User: The target is a flavin reductase like domain-containing protein from Actinomycetes.

Target sequence: MIDRKTFTELMSGVCAPVTVVTATAADGRPHGSTVSSFASLSLDPPLVSFALDRASGLLAHLQPGDRVGVNILGAHQREVASAFARRRGPGSKFDGVTWTVRAGLPYLPESAGWTAGRVERHVDGGDHVLLLVCLEEAESTSAAPLIYARRIFGTHAPLAVAS

Starting minibinder: MSEEELLRRVRRRIAGMDEDGIYRYLPRLMADLEDAADDTGDPEEEDRIMDAADAAKDIQRKRVEELRRRR

A model of the two together, with the target as the first chain:
Amino acid sequence: MIDRKTFTELMSGVCAPVTVVTATAADGRPHGSTVSSFASLSLDPPLVSFALDRASGLLAHLQPGDRVGVNILGAHQREVASAFARRRGPGSKFDGVTWTVRAGLPYLPESAGWTAGRVERHVDGGDHVLLLVCLEEAESTSAAPLIYARRIFGTHAPLAVAS
Amino acid sequence: MSEEELLRRVRRRIAGMDEDGIYRYLPRLMADLEDAADDTGDPEEEDRIMDAADAAKDIQRKRVEELRRRR
């Protein structure tokens, strides 16, 4: 097996979308975490996937059958990405962030996209759990997406035409 | 509950667990500590609780590594 340094060096060069995955706890408390492993999986049924660290408190609120929101961040939302990546209490992450409730889930407006669904199943992934989510609603916008690659936040840009 | 007392309790709880048991326990423990950090309203106490959560995570990670070496 390759070592951690080799793995992280390779993966730092891979472009990742930046999302904030959200849930509402049984007591109504909002939860959210920045996640860069969001990917499409299936059209029929409509499945996406993302992974959470097994030490994530958010995972306790995202068991099979639980509702989940995914906020696909826009290029202007780097500060939002940072806020939900901090190790803080769940409600404290929302301090100073504009958010509201959509479909009973924490929603971050002005994003590049939104989707909500239900956790279909957990798949073991070593120190992470891969969550498969069946989508129940979705919205995309024209906002440029927030992308993380080479340890730098950026966005998508068209390739130069006949330079 | 002090950080030392919490960590002693975590070690005791996971001593008889296999890897799957630890992985079922870990997210609930983290969620409970995160909720406590929210509930305090005191930034210094929040930091202490989150530091204790990090220490508990390290204990559980080391135990899982130990169990994997036995396989």

Model: Nothing here is measured; all structures and outcomes are computed predictions.

User: Does the binder variant p.Arg11Ala + p.Pro27Gly lose or gain predicted affinity relative to the start?

Model: It loses a great deal of predicted affinity, and no reliable complex emerges. Binder Pro27, in helix 2, originally rests against target Leu59 and Ala60, while binder Arg11 in helix 1 has no lasting target contact. Losing the proline's nonpolar ring is the likelier cause, though the mutations are not separated.

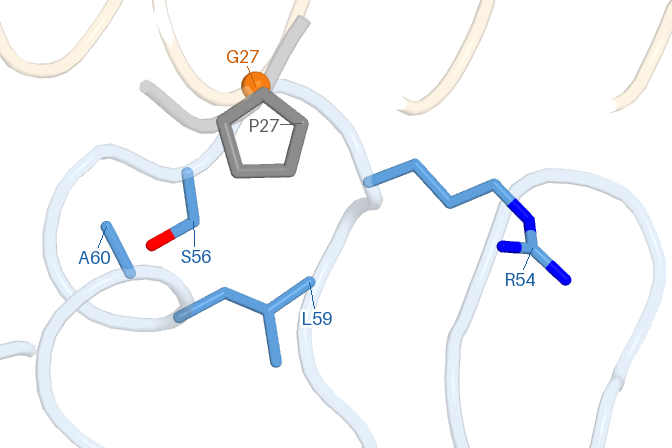
The site of p.Pro27Gly, with the old side chain gray, the new residue orange, and target Arg54, Ser56, Leu59 and Ala60 blue. Dashes in these pictures mark polar contacts in a single prediction; the text follows the consensus of the predictions, so the two can differ.

User: Can p.Asp38Ala + p.Thr40Ser be regarded as beneficial for engaging the target?

Model: Yes, it is predicted to be beneficial and becomes the current lead. Binder Asp38 in helix 2 gives up a salt bridge to target Arg29 and hydrogen bonds to Gly91 and Ser92; alanine simply sits against Gly91. Binder loop position 40 stays out of contact. Elsewhere, target Arg88 trades binder Glu46 for Asp51 and Asp54, so the smaller side chain may let this target loop settle differently.

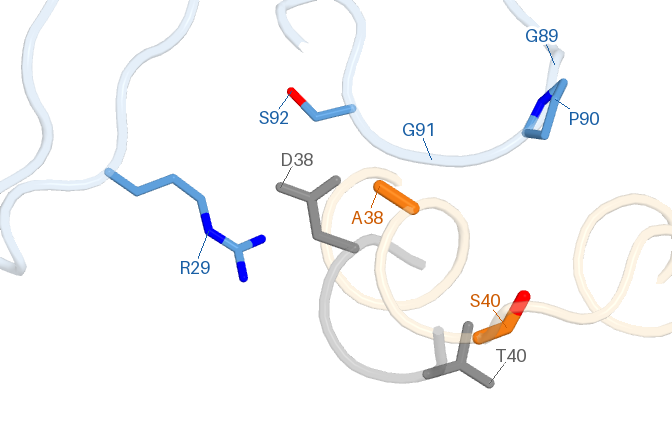
Binder p.Asp38Ala + p.Thr40Ser, with target Arg29 and Gly89 through Ser92.

User: Does adding p.Glu46Thr + p.Lys57Ala reduce binding?

Model: No, it increases predicted binding, and both helix 3 mutations are kept. Binder position 46 shifts from target Pro90 to Gly89, and binder position 57 now only grazes target Ala55. Binder Pro43 takes up target Pro90, while binder Asp47 gains a backbone hydrogen bond with target Arg88. Shorter side chains may help the helix fit this loop.

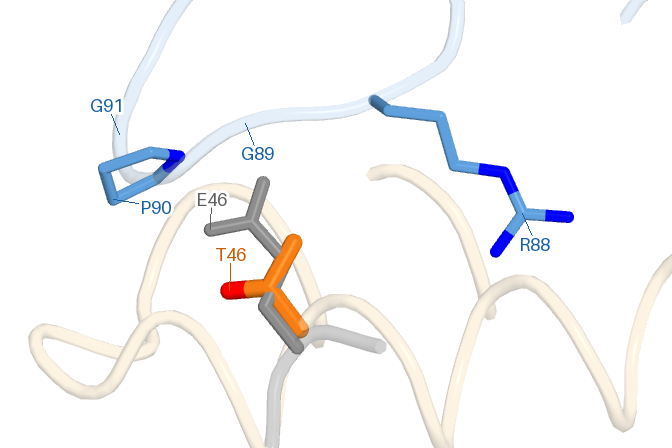
Binder p.Glu46Thr beside target Arg88 through Gly91.

User: True or false: p.Ala37Ser + p.Asp39Glu makes a weaker binder.

Model: False; predicted binding barely shifts, and the current lead stays. In binder helix 2, Ser37 remains at the fringe of the interface, and Glu39 preserves the aspartate's charge and its salt bridge with target Arg29.

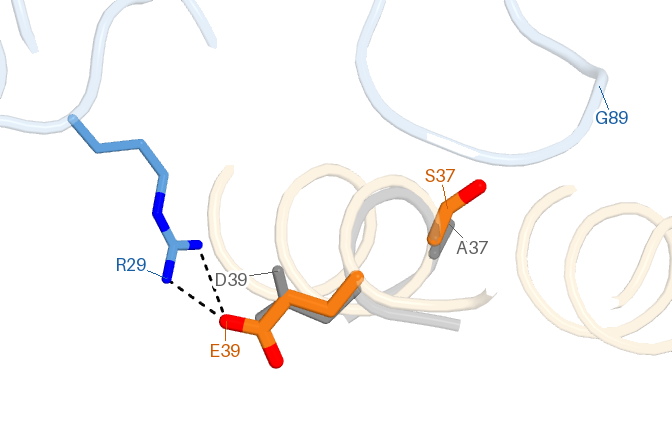
Binder p.Ala37Ser + p.Asp39Glu, with target Arg29 and Gly89.

User: Does p.Met50Glu + p.Asp54Trp compromise recognition of the target?

Model: Yes, predicted recognition is severely compromised, so the pair is dropped. In binder helix 3, Met50 lies against target Arg88, and binder Asp54 pairs with target Arg87 and Arg88. The new glutamate bridges to Arg87, but tryptophan merely brushes target Arg86, and binder Asp47 and Asp51 lose their bonds to Arg88. Dismantling the network around that arginine plausibly explains the loss.

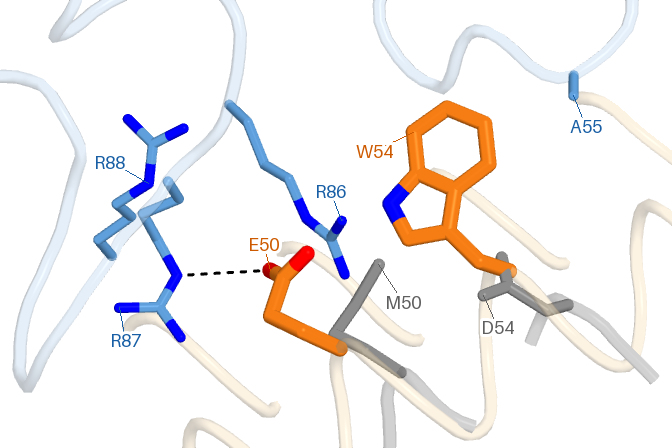
Binder p.Met50Glu + p.Asp54Trp, with target Ala55, Arg86, Arg87 and Arg88.

User: What's the binding verdict on p.Asp47Gln + p.Met50Lys?

Model: Unfavorable: much weaker predicted binding, so the current lead stands. Both original binder residues engage target Arg88. The variant cannot be placed reliably, but removing an acid and adding a positive charge beside arginines could cause repulsion.

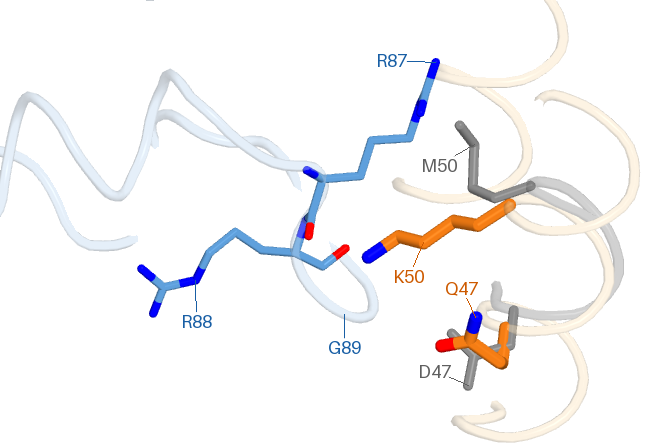
Binder p.Asp47Gln + p.Met50Lys, with target Arg87, Arg88 and Gly89.

User: Does p.Pro27Gly + p.Asp35Arg lose or gain affinity against the current lead?

Model: It loses predicted affinity heavily and is discarded, with no dependable binding arrangement. The binder's proline ring is gone again, and Asp35 in helix 2, which pairs with target Arg29, takes on that partner's charge. Either change could be responsible.

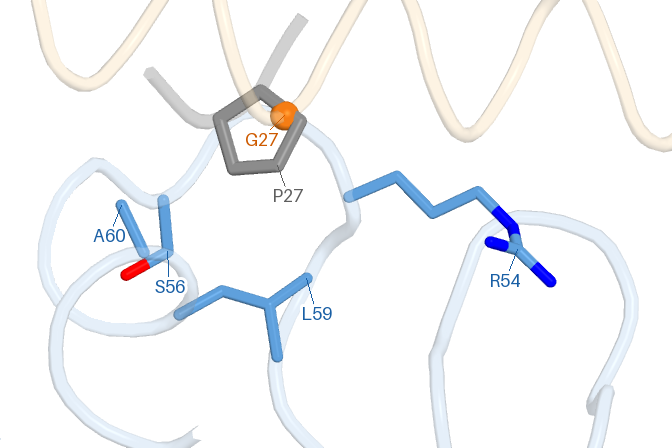
The site of p.Pro27Gly, with target Arg54, Ser56, Leu59 and Ala60.

User: Is p.Pro27Arg + p.Arg28Phe beneficial for engagement?

Model: No, it is predicted to be strongly detrimental and is not kept. Binder Arg28 only skims target Ala60, whereas binder Pro27 fits against both Leu59 and Ala60. A long, charged replacement may suit that nonpolar patch poorly, although the modelled complex is too uncertain to show new contacts.

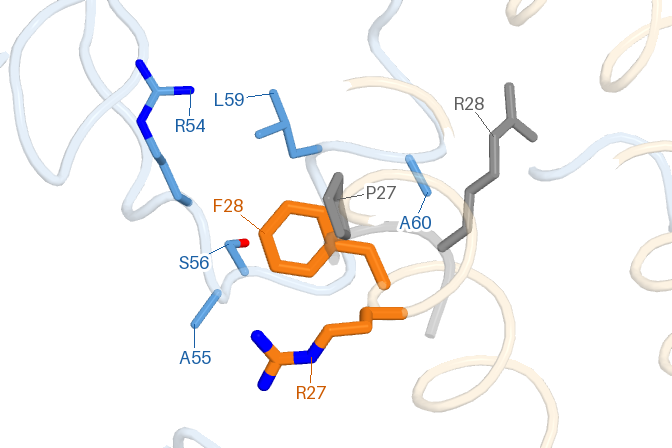
Binder p.Pro27Arg + p.Arg28Phe, with target Arg54, Ala55, Leu59 and Ala60.

User: Does p.Ala36Glu + p.Ile59Tyr reduce binding?

Model: No, predicted binding increases, making this the current lead. Neither binder position, 36 in helix 2 or 59 in helix 3, consistently touches the target before or after. Binder Asp47 switches its hydrogen bond from target Arg88 to the Gly89 backbone, but the contacts do not really explain the gain.

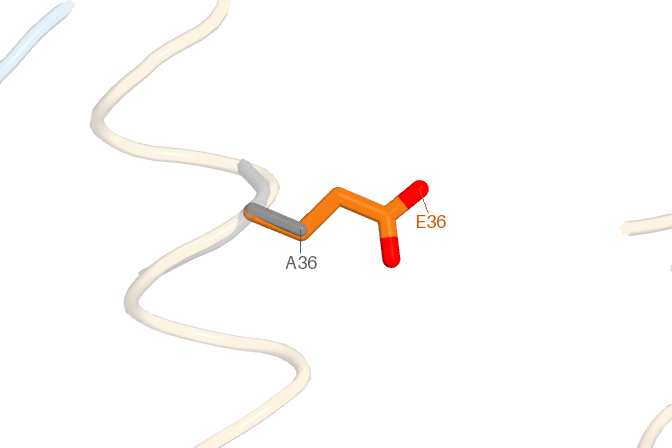
Binder p.Ala36Glu, with no target residue near enough to draw.

User: True or false: p.Thr46Glu + p.Arg61Tyr weakens the binder.

Model: True, it is predicted to become weaker, and neither mutation stays. Binder Arg61 in helix 3 forms a salt bridge with target Asp53; tyrosine instead hydrogen-bonds to Asp53 and the target backbone at Ala55 and Asp127. Binder Glu46 reaches target Pro90 and Gly91, while binder Pro43 loses Pro90. The added hydrogen bonds apparently fail to repay what is lost.

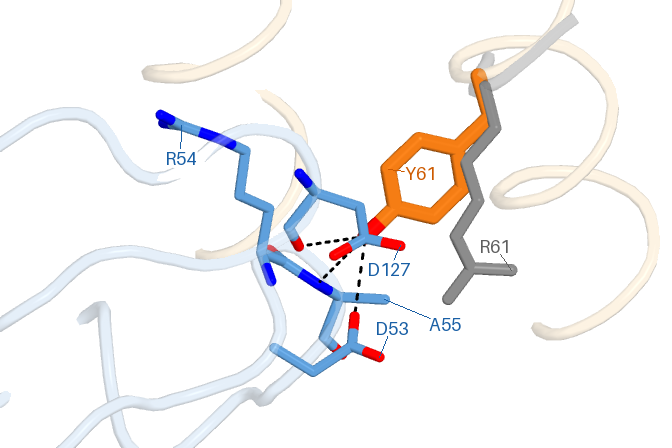
Binder p.Arg61Tyr among target Asp53, Arg54, Ala55 and Asp127.

User: Does p.Glu34Gln + p.Met50Glu compromise recognition?

Model: Yes, predicted recognition suffers greatly, leaving the current lead unchanged. Binder Glu34 in helix 2 bonds to the target's Gly57 backbone and pairs with Arg87; neutral glutamine only brushes target Gly57 and Leu58. Binder Glu50 still lies against target Arg88, without a salt bridge. Losing either the acid or methionine's nonpolar surface could matter.

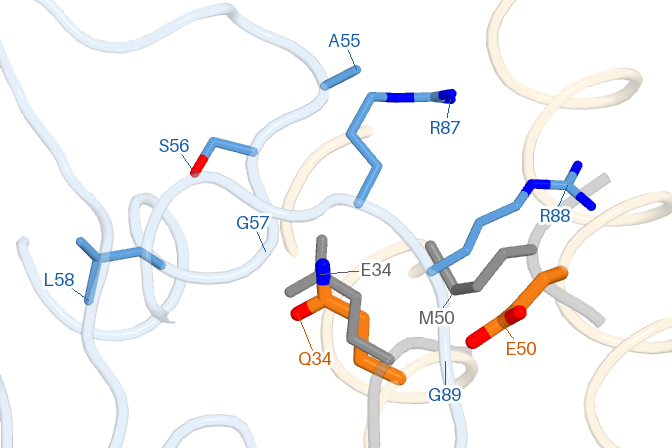
Binder p.Glu34Gln + p.Met50Glu, with target Gly57, Leu58, Arg87 and Arg88.

User: What's the verdict on p.Ala31Arg + p.Ala38Val?

Model: Unfavorable: far weaker predicted binding, so both helix 2 alanines stay. Binder Arg31 extends beyond target Gly57 to Ala60 and His61, and binder Val38 presses on target Gly91 and Ser92, which alanine only grazes. Binder Asp47 loses its bond to target Gly89. The extra bulk may disturb how the binder sits.

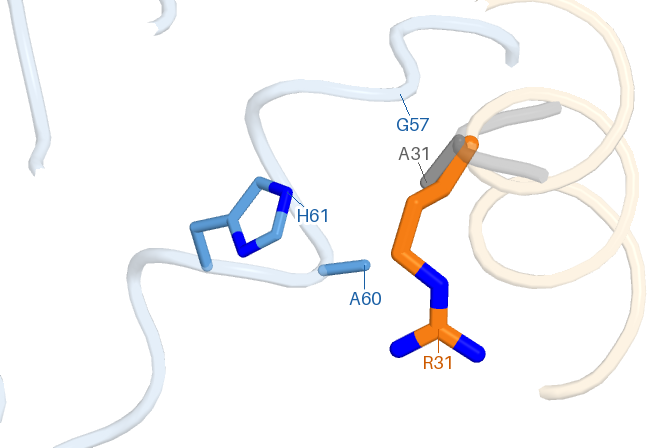
Binder p.Ala31Arg beside target Gly57, Ala60 and His61.

User: Is affinity lost or gained with p.Pro27Gly + p.Arg61Ile?

Model: Predicted affinity falls sharply, and the variant is set aside. Binder Gly27 loses target Leu59 and scarcely reaches Arg54 and Ala60. Binder Ile61 offers no stable contact in place of the salt bridge to target Asp53. Both losses may contribute.

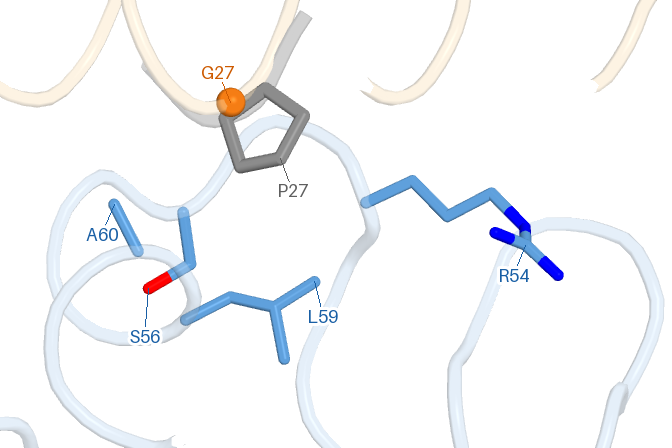
The site of p.Pro27Gly, shown with target Arg54, Ser56, Leu59 and Ala60.

User: Can p.Pro27His + p.Glu34Thr be considered beneficial?

Model: No, it is predicted to be highly detrimental and is dropped. No trustworthy complex forms in the prediction. Histidine may fit target Leu59 and Ala60 less well than proline, and short, neutral threonine cannot reproduce the salt bridge to target Arg87.

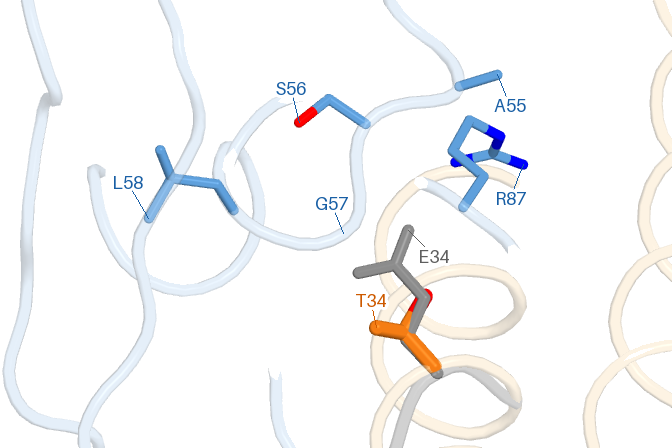
Binder p.Glu34Thr overlaid on the earlier design's pose, with target Ala55 through Leu58 and Arg87.

User: Does p.Leu26Glu + p.Ala31Gly reduce binding?

Model: Yes, it greatly reduces predicted binding, and the current lead holds. In helix 2, binder Leu26 covers target Arg54 and Ala55, and binder Ala31 meets target Gly57. The variant's placement is unresolved, but glutamate removes nonpolar surface, and glycine may loosen the helix.

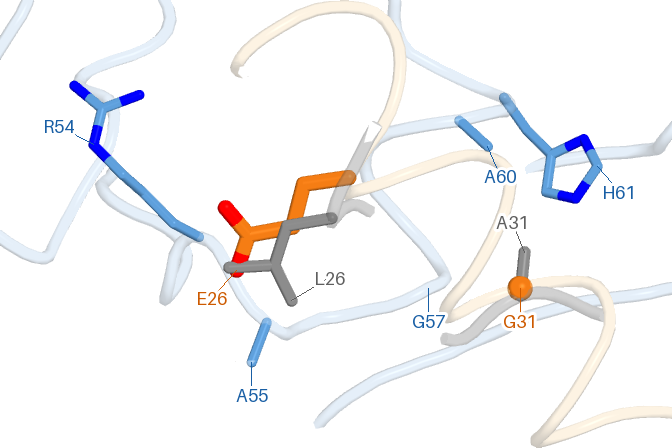
Binder p.Leu26Glu + p.Ala31Gly, with target Arg54, Ala55, Gly57, Ala60 and His61.

User: True or false: p.Arg28Val + p.Ala31Thr makes binding weaker.

Model: False; predicted binding hardly moves, and the pair is not adopted. Binder position 28 remains peripheral. Binder Thr31 keeps target Gly57, adds Ala60 and hydrogen-bonds to His61, while binder Asp47 loses its bond to target Gly89. These changes may offset each other.

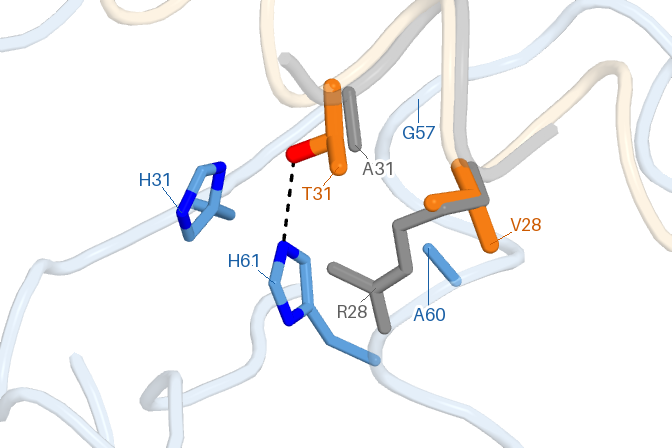
Binder p.Arg28Val + p.Ala31Thr, with target His31, Gly57, Ala60 and His61.

User: Which design is best overall, and what does this target want from a binder?

Model: The best carries p.Ala36Glu + p.Asp38Ala + p.Thr40Ser + p.Glu46Thr + p.Lys57Ala + p.Ile59Tyr. It is predicted to be far better than the start, with a confidently modelled interface.

Final sequence: MSEEELLRRVRRRIAGMDEDGIYRYLPRLMADLEDEAADSGDPEETDRIMDAADAAADYQRKRVEELRRRR

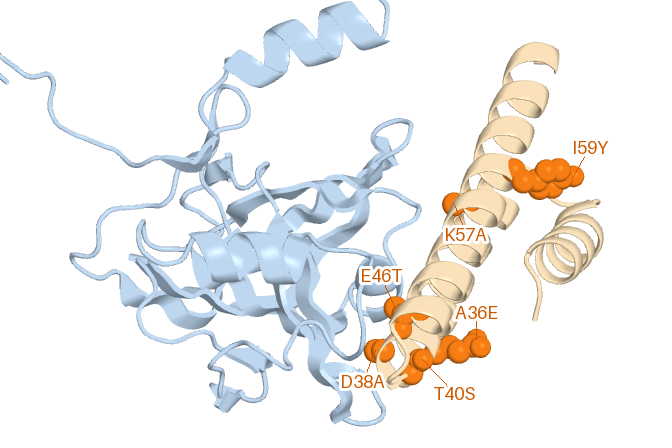
The whole final complex, with the target pale blue, the binder pale orange, and side chains that differ from the start as orange spheres.

The predictions favor nonpolar packing along binder helix 2: Tyr23, Leu26 and Met30 over the target's Arg54 and Ala55 loop, and binder Pro27 on target Leu59 and Ala60. Small side chains suit binder positions 31 and 38, with threonine tolerated at 31. Binder Pro43 and Thr46 fit the target's Gly89 and Pro90.

They also favor acids facing the target's arginines: binder Asp35 and Asp39 for Arg29, binder Glu34 and Asp54 for Arg87, and binder Asp47, Asp51 and Asp54 around Arg88. Binder Met50 gives Arg88 a nonpolar surface, and binder Arg61 supplies a positive partner for target Asp53.

Because the mutations come in pairs, individual effects remain inferences. With that limit, the predictions argue against replacing binder Pro27, putting charge at binder positions 26 or 50, enlarging 31 and 38 together, or giving up the binder's salt bridges at 34, 35, 54 and 61.